# Mutating an antibody Fv against an IS110 family transposase

The target is a bacterial IS110 family transposase, possibly a single domain of it: MIENLKTIPGVSSKTIAAVISECGDLSRFKTPIKFIGYLGLFPTENSSGNSKSTGHLSKRGSSLAKHALYMASVSCLLHNKELKQYYDTKKSQGKSKQEGIIAVARKLATIIYSIFRYNTPYDPSRVFSKS

The starting antibody Fv has these heavy and light variable domains: VH: EVQLVQSGAEVKKPGASVKVSCKASGYTIADYMMYWVRQAPGQGLEWIGEISGKFRYTNFNEKFKSRATLTVDTSTSTAYLELSSLRSEDTAVYYCARFGYDYYWGQGTLVTVSS VL: DIQMTQSPSSLSASVGDRVTITCKASQNIGSYLAWFQQKPGKAPKGLIRSAKYLESGVPSRFSGSGSGTDFTLTISSLQPEDFATYYCQQDTILYVTFGQGTKVEIK

Predicted structure:
Amino acid sequence: MIENLKTIPGVSSKTIAAVISECGDLSRFKTPIKFIGYLGLFPTENSSGNSKSTGHLSKRGSSLAKHALYMASVSCLLHNKELKQYYDTKKSQGKSKQEGIIAVARKLATIIYSIFRYNTPYDPSRVFSKS
Amino acid sequence: EVQLVQSGAEVKKPGASVKVSCKASGYTIADYMMYWVRQAPGQGLEWIGEISGKFRYTNFNEKFKSRATLTVDTSTSTAYLELSSLRSEDTAVYYCARFGYDYYWGQGTLVTVSS
Amino acid sequence: DIQMTQSPSSLSASVGDRVTITCKASQNIGSYLAWFQQKPGKAPKGLIRSAKYLESGVPSRFSGSGSGTDFTLTISSLQPEDFATYYCQQDTILYVTFGQGTKVEIK
Repeated sequence: MIENLKTIPGVSSKTIAAVISECGDLSRFKTPIKFIGYLGLFPTENSSGNSKSTGHLSKRGSSLAKHALYMASVSCLLHNKELKQYYDTKKSQGKSKQEGIIAVARKLATIIYSIFRYNTPYDPSRVFSKS
Repeated sequence: EVQLVQSGAEVKKPGASVKVSCKASGYTIADYMMYWVRQAPGQGLEWIGEISGKFRYTNFNEKFKSRATLTVDTSTSTAYLELSSLRSEDTAVYYCARFGYDYYWGQGTLVTVSS
Repeated sequence: DIQMTQSPSSLSASVGDRVTITCKASQNIGSYLAWFQQKPGKAPKGLIRSAKYLESGVPSRFSGSGSGTDFTLTISSLQPEDFATYYCQQDTILYVTFGQGTKVEIK
């Protein structure tokens, strides 16, 4: 399981340790979206007017993991060509650097969740061909 | 309605430190990267570094890395640049800026380093 | 370390002229280039992000083009308020670098 997470280019053992120590058994999250929300990777107040259902999920235990995933996302932009291409797509849509890195962080969290939950190594053909 | 308002001009002696503040209004300061840029008299723009308060991320121009500290205080919506071990060549106008979907700049803070 | 070189360093032009400023990166930066305008005694103002996207409130006479290493800012019909210094800026992943500036002066 941890060995499968190490197969993600740009993700270190330190990143994996931070995520697991803060989040525990990732299979307790029913969906990757729940995991991403737990990490605090969605905006707390993002809408330009319609914020009734503010999706501010509790970010109580995610400060170390949030930092680690952001740093891992920066590392992935240097060392993971699929995630770099995903970032480039976000930038071509007019996103800022930080918005692009956060988008990569959400994608990376989805990848980490899937690898953990299904105990499979990183497979970019499955992650990116669906989009 | 987004505004970045910086602290006033400073005069410092060589070897001292300076702390420039940048108060953000019209948005949540932690949701955006804050950039720091300086401009020596008659010179171009020089990037100092950047900070994301939300993600506790900092990144610096190597030239400043050993002397610069960036912080964000979300309770006061204020970003800070502290530059230590000042030299005469640090005399410049210092800007905070939010780069992103739109660009916003503070009004600048003149820091003069002289004996 | 990514160096940004602007050409020319200065130019003189008349109102109504078409002005072209170039910016060359020392290595491929994709489309990660911005243009800024600065008038004396003022903070810079953003013009263009991501090589070609016009910032809010920027007149349509400004346009940007290019990718990779060669980038261009064009002012299709120069106006009196356009006399300023223009900077390109790259913001890839690890470094932010500015060009040395191009001063646009009245002829």

All structures and binding outcomes here come from computation, not measurement. Antibody residues carry the prefix H: or L: and are numbered sequentially along each chain. Target residues have no prefix, so H67 is a target histidine.

## The site

The antibody starts on a largely helical surface. In CDR-H2, H:F55 lies against K66, Y70 and I102, while H:Y57 covers Y70 and M71. From the light chain, L:I93 and L:L94 meet the hydrophobic patch at L77 and L78, and L:Y32 rests on Y87 and K91 while hydrogen bonding to D88. K97 forms salt bridges with H:E50 and L:D91, and Q98 hydrogen bonds to H:S52 and the CDR-H1 backbone.

Each design adds mutations to the running best, initially this starting Fv, and is compared with it.

## Design 1: H:K54R/H:F99L/H:Y101S

H:K54R/H:F99L/H:Y101S ranks about level with the start, which remains the running best. H:K54 only grazes the target, whereas arginine hydrogen bonds to the backbone of G40 and F42. Its positive charge also sits near K66, and the backbone hydrogen bond from H:R56 to H67 is lost, so gains and costs may cancel. In CDR-H3, H:99 makes no lasting contact and H:101 only faint ones, before or after.

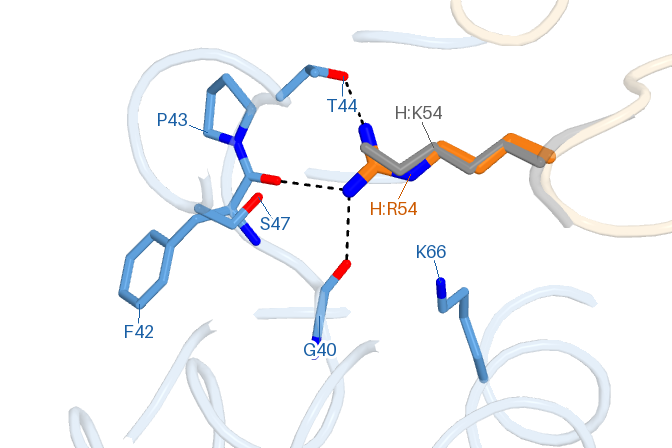
H:K54R near G40, F42 and K66, with the old side chain in gray, the new one in orange and target residues in blue. Throughout, dashed lines are the polar contacts of just the one model drawn; the text follows the consensus of the predictions, so the two can differ.

## Design 2: H:Y101S/L:T92D/L:L94R

H:Y101S/L:T92D/L:L94R outperforms the start in silico and becomes the running best. L:T92 has no stable contact, but L:D92 makes a backbone hydrogen bond to K97, and its negative charge plausibly suits that lysine's surroundings. L:R94 lies against L78 as the leucine did, which arginine's long aliphatic stem allows. H:S101 stays peripheral. The bond to K97 is a possible explanation, though no mutation is tested alone.

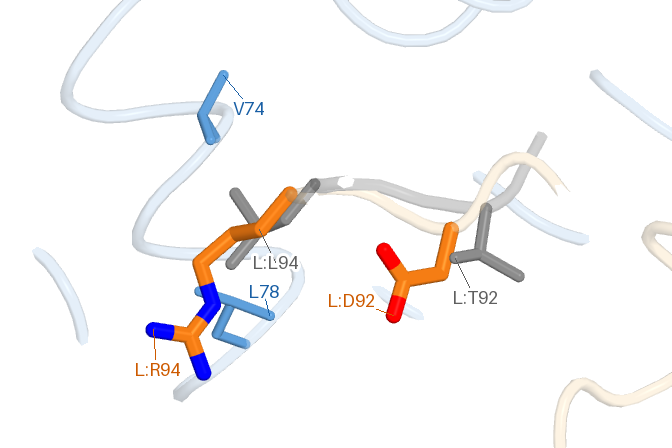
L:L94R and L:T92D, shown with V74 and L78.

## Design 3: H:Y32R/H:F55L/H:Y57V

H:Y32R/H:F55L/H:Y57V is predicted to bind more weakly and is dropped. H:R32 gains a salt bridge with E99, but H:L55 loses the phenylalanine's contact with Q98 and its backbone hydrogen bond to H67. H:V57 keeps Y70 while trading M71 for H67. The antibody shifts, breaking the backbone bonds from H:R56 to H67 and from L:D92 to K97. Smaller aliphatic side chains may fill the surface around Y70 less well than aromatic rings.

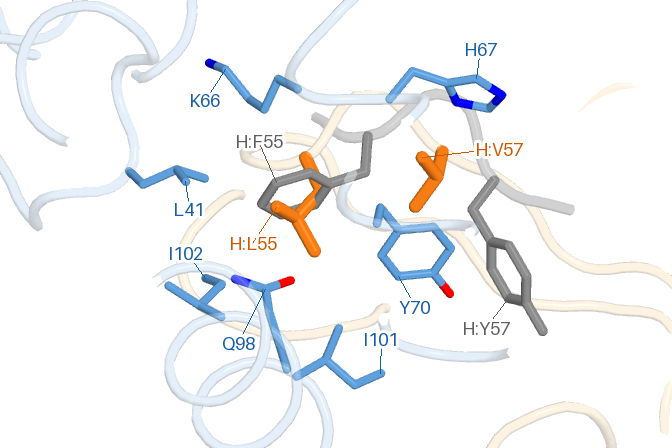
H:F55L and H:Y57V beside K66, H67, Y70 and I102.

## Design 4: L:Y53F/L:I93V/L:V96S

L:Y53F/L:I93V/L:V96S ranks far better, and all three mutations are carried forward. L:Y53 has no persistent contact, whereas phenylalanine, lacking only the hydroxyl, settles onto S92, Q93 and G94. The smaller L:V93 keeps L77 and exchanges L78 for K97. L:96 stays out of steady contact.

Unmutated residues also gain hydrogen bonds: H:Y35 to K97, L:Y32 to K84, and L:S50 to the K91 backbone. This suggests a closer overall fit, for which the mutations share the credit.

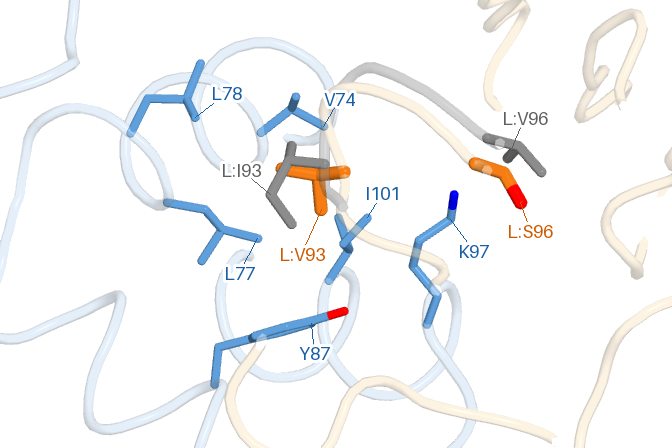
L:I93V and L:V96S, shown with L77, L78 and K97.

## Design 5: H:D31K/H:S101T/L:S31P

H:D31K/H:S101T/L:S31P underperforms in silico and is set aside. Little changes locally: H:K31 keeps the backbone hydrogen bond to Q98, H:T101 remains marginal, and L:P31 gives up only glancing contact with K91 and S92. However, the hydrogen bonds just gained by H:Y35, L:Y32 and L:S50 disappear. Proline restricts the backbone and might disturb neighboring L:Y32, although the charge reversal at H:31 could also contribute.

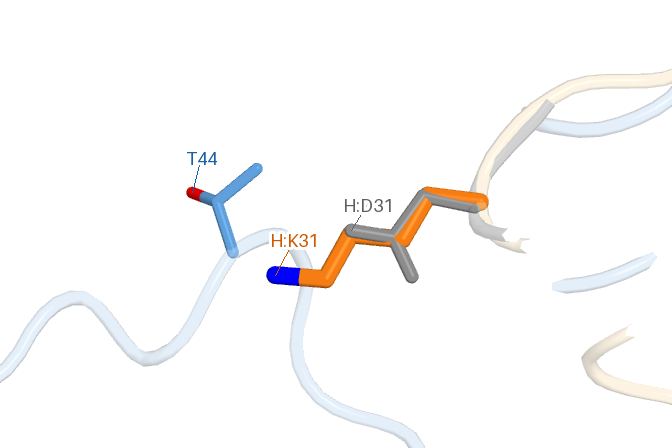
H:D31K, shown with T44.

## Design 6: H:Y32R/H:Y57P

H:Y32R/H:Y57P is predicted to be very harmful, so design 4 stays the running best. The variant cannot be placed reliably on the target, leaving its contacts unknown. Beforehand, H:Y32 only brushes Q98, while H:Y57 covers Y70, M71 and V74. Proline removes that aromatic surface and may distort CDR-H2, but its effect cannot be separated from that of H:Y32R.

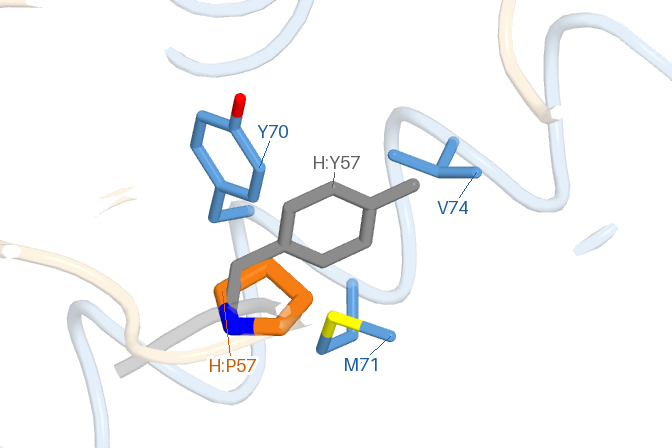
H:Y57P beside Y70, M71 and V74.

## Design 7: H:K54H/H:S101T/L:F53I

With H:K54H/H:S101T/L:F53I, the antibody ranks far worse, and none of the mutations is kept. H:H54 gains packing and a hydrogen bond with K66, and H:T101 still only skims the surface. The visible loss is at L:53, where isoleucine just reaches G94 and no longer covers S92 and Q93. A flat ring probably suits this stretch better than a branched side chain, so hydrophobicity alone may not suffice.

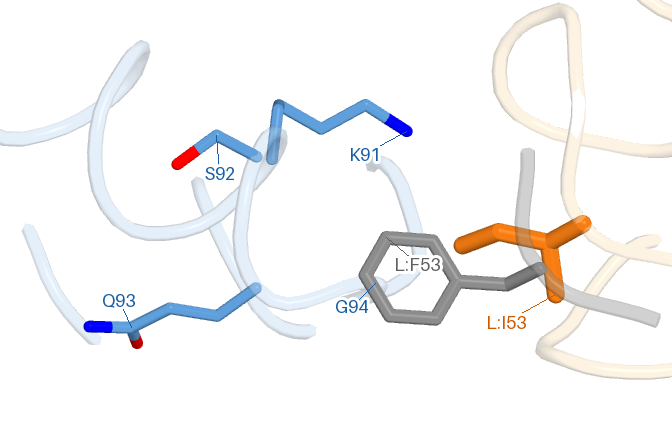
L:F53I beside K91, S92, Q93 and G94.

## Design 8: H:Y57L/L:R94I

H:Y57L/L:R94I is predicted to diminish binding sharply and is discarded. No dependable binding arrangement emerges. The mutations replace the ring lying on Y70, M71 and V74 and the arginine lying on L78. Both new residues are hydrophobic, so shape may be the problem: leucine lacks tyrosine's broad face, and isoleucine branches close to the backbone. Either change could be responsible.

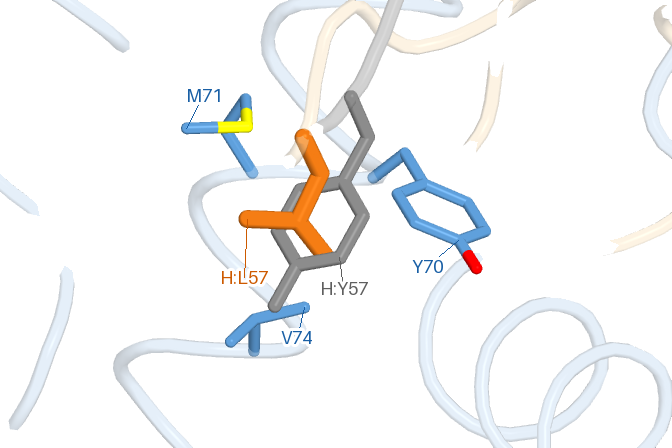
H:Y57L beside Y70, M71 and V74.

## Design 9: H:E50R/L:Y32R/L:R49D

H:E50R/L:Y32R/L:R49D underperforms by a wide margin in silico and is not kept. Its placement is uncertain, so only the old contacts offer clues. H:E50R turns a salt bridge partner of K97 into a like charge. L:Y32R removes a ring that engages K84, Y87, D88 and K91, and L:R49D removes a framework arginine that hydrogen bonds to the G94 backbone. Repulsion from the target's lysines plausibly adds to these losses.

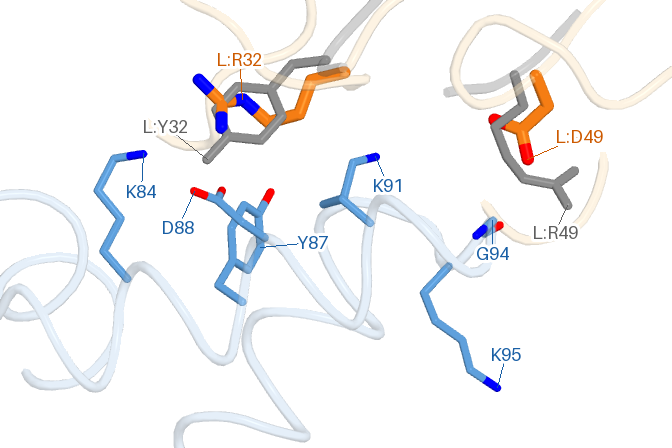
L:Y32R and L:R49D laid onto the earlier design's pose, near K84, Y87, D88, K91 and G94.

## Design 10: L:R49L/L:S50V/L:F53M

Much weaker binding is predicted for L:R49L/L:S50V/L:F53M, leaving the running best unchanged. The modelled complex is too uncertain to interpret. In the running best, L:R49 and L:S50 hydrogen bond to the backbone of G94 and K91, respectively, and L:F53 covers S92 through G94. Leucine and valine side chains cannot make such bonds, and methionine offers no ring. Exposed target backbone probably needs polar partners as well as packing.

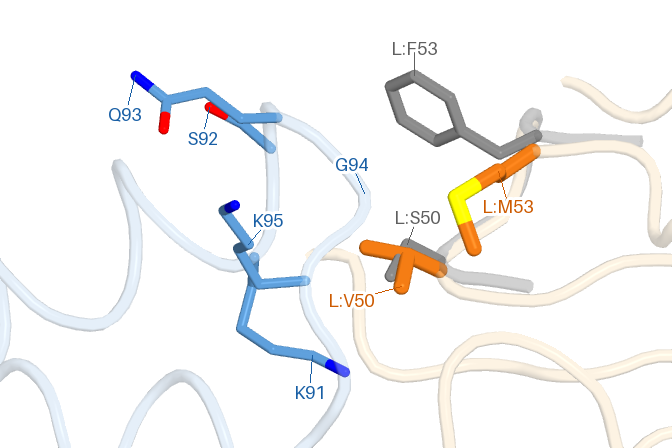
L:F53M and L:S50V laid onto the earlier design's pose, alongside K91 through K95.

## Design 11: H:Y57N/L:F53K

H:Y57N/L:F53K ranks worse and is dropped. H:N57 hydrogen bonds to H67 and touches Y70, but loses M71 and V74. L:K53 merely grazes S92 in place of the ring's broader contact. The antibody moves, gaining backbone hydrogen bonds from H:A30 and H:G53 to Q98, while L:Y32 loses K84 and Y87 and H:R56 loses its bond to H67. The new polar contacts apparently do not repay the lost aromatic packing.

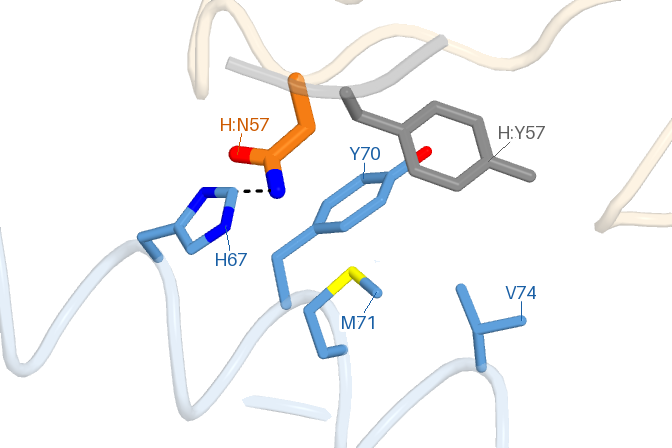
H:Y57N beside H67, Y70, M71 and V74.

## Design 12: H:F55Y/H:S101I

H:F55Y/H:S101I is predicted to be harmful and is not carried forward. Tyrosine preserves the contacts with K66, H67, Y70 and I102, exchanging L41 for Q98. H:I101 presses against E99, which serine hardly reaches. Placing a hydrophobic group against a carboxylate may be costly, although the contacts alone do not settle the cause.

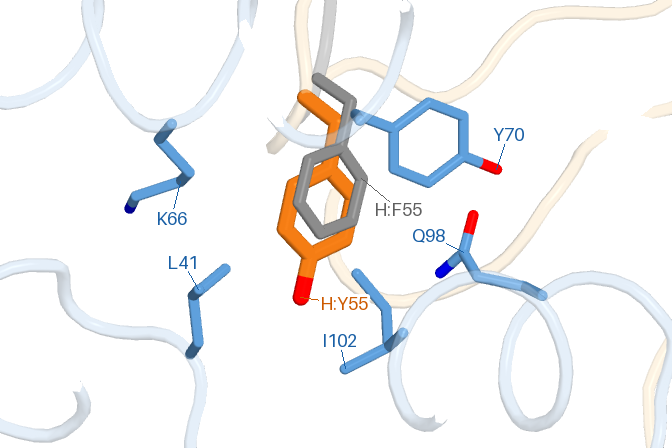
H:F55Y among L41, K66, Y70, Q98 and I102.

## Design 13: H:F55Y/L:G30Y

H:F55Y/L:G30Y is predicted to boost binding and replaces design 4 as the running best. H:Y55 makes the same contacts as in design 12. L:Y30 reaches K84, where glycine offered no stable contact, and H:S101 gains a backbone hydrogen bond to E45. Since both designs contain H:F55Y, their difference points to adding L:Y30, retaining H:S101, or both. An aromatic ring can lie favorably along a lysine's aliphatic stem.

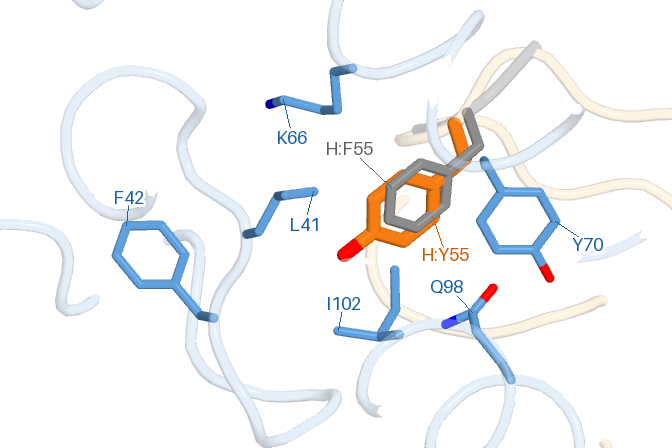
H:F55Y, shown with F42, K66, Y70, Q98 and I102.

## Design 14: H:Y32R/L:R49D

H:Y32R/L:R49D ranks far worse and is rejected. H:Y32 now rests on E45 and N46, and arginine gives this up for a faint contact with Q98. L:D49 loses the hydrogen bond to the G94 backbone, plausibly because aspartate is short and cannot donate as arginine does. H:S101 also loses its bond to E45, while H:M33 gains a backbone bond to Q98. Both mutations appear in earlier unfavorable designs, but never alone.

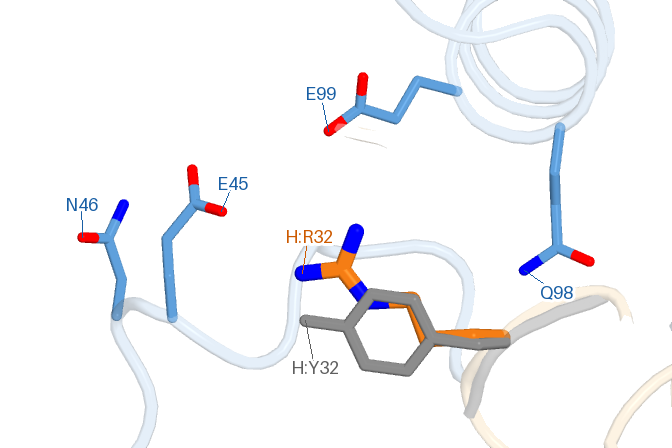
H:Y32R near E45, N46, Q98 and E99.

## Design 15: H:Y55F/L:A51V/L:R94L

H:Y55F/L:A51V/L:R94L is predicted to be harmless but no improvement, so design 13 stays. H:F55 keeps the tyrosine's contacts, L:L94 meets L78 as arginine does, and L:51 has no lasting contact either way. L:Y30 gains packing with D88 while L:D91 loses packing with K97. Reverting H:55 and L:94 with so little effect suggests that neither the hydroxyl nor the positive charge is essential.

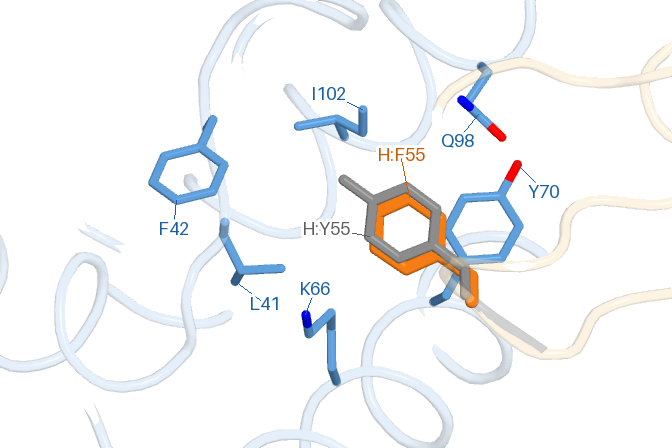
H:Y55F among K66, Y70, Q98 and I102.

## Design 16: H:Y35R/H:Y55S/H:F99Y

In silico, H:Y35R/H:Y55S/H:F99Y underperforms severely and is discarded. It yields no trustworthy complex. H:Y35R replaces a hydrogen bond partner of K97 with a potentially repulsive charge, and H:Y55S removes the ring lying against K66, Y70, Q98 and I102. Either could explain the result. H:F99 only brushes E45, though an effect of its mutation cannot be excluded.

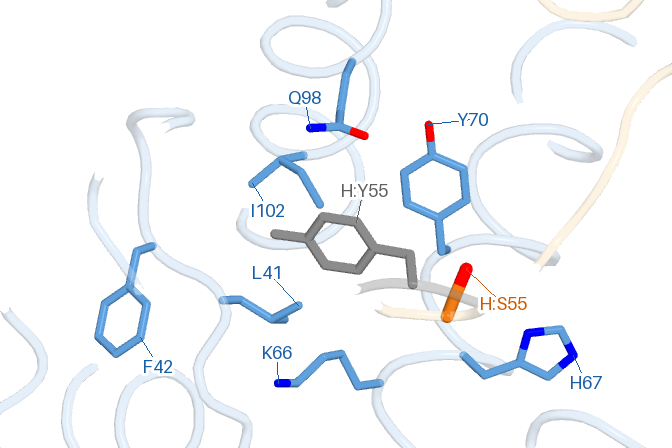
H:Y55S laid onto the earlier design's pose, near K66, H67, Y70, Q98 and I102.

## The resulting antibody

Design 13 is the overall best and ranks far better than the start in silico. It carries H:F55Y/H:Y101S and L:G30Y/L:Y53F/L:T92D/L:I93V/L:L94R/L:V96S, and its interface is predicted with confidence.

Its sequences are: VH: EVQLVQSGAEVKKPGASVKVSCKASGYTIADYMMYWVRQAPGQGLEWIGEISGKYRYTNFNEKFKSRATLTVDTSTSTAYLELSSLRSEDTAVYYCARFGSDYYWGQGTLVTVSS VL: DIQMTQSPSSLSASVGDRVTITCKASQNIYSYLAWFQQKPGKAPKGLIRSAKFLESGVPSRFSGSGSGTDFTLTISSLQPEDFATYYCQQDDVRYSTFGQGTKVEIK

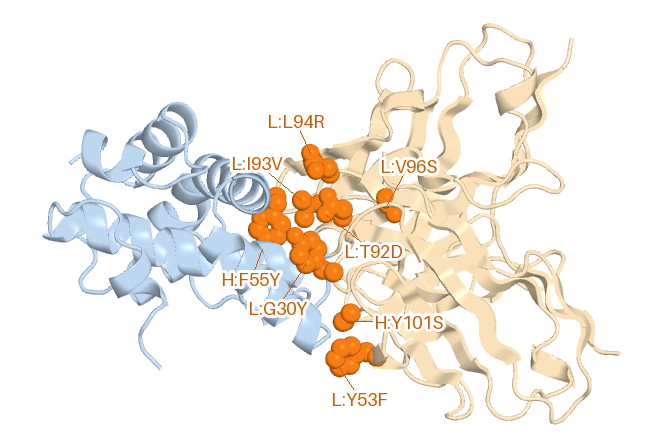
The whole final complex, with the target in pale blue, the antibody in pale orange and side chains that differ from the start as orange spheres.

## What this target wants from a binder

The predictions favor aromatic rings across the helical surface: tyrosine at H:57 over Y70, M71 and V74, phenylalanine or tyrosine at H:55 against K66, Y70 and I102, and phenylalanine at L:53 over S92 through G94. Tyrosines at L:30 and L:32 cover the helix from K84 to K91, and H:Y32 meets the loop at E45 and N46.

They also favor acidic and hydrogen bonding partners around K97, supplied by H:E50, L:D91, H:Y35 and the L:D92 backbone. Polar groups at H:S52 and L:R49 serve Q98 and the G94 backbone. Valine fits at L:93 beside V74 and L77, and either leucine or arginine at L:94 covers L78. Serine at H:101 is retained, as every design that enlarges it ranks lower.

Because the mutations come in groups, these individual preferences remain inferences. Taken together, the predictions argue against placing positive charge near K97, removing the polar side chains at L:49 and L:50, and replacing the interface rings with aliphatic, small polar or charged residues, even when the swap brings a new hydrogen bond or salt bridge.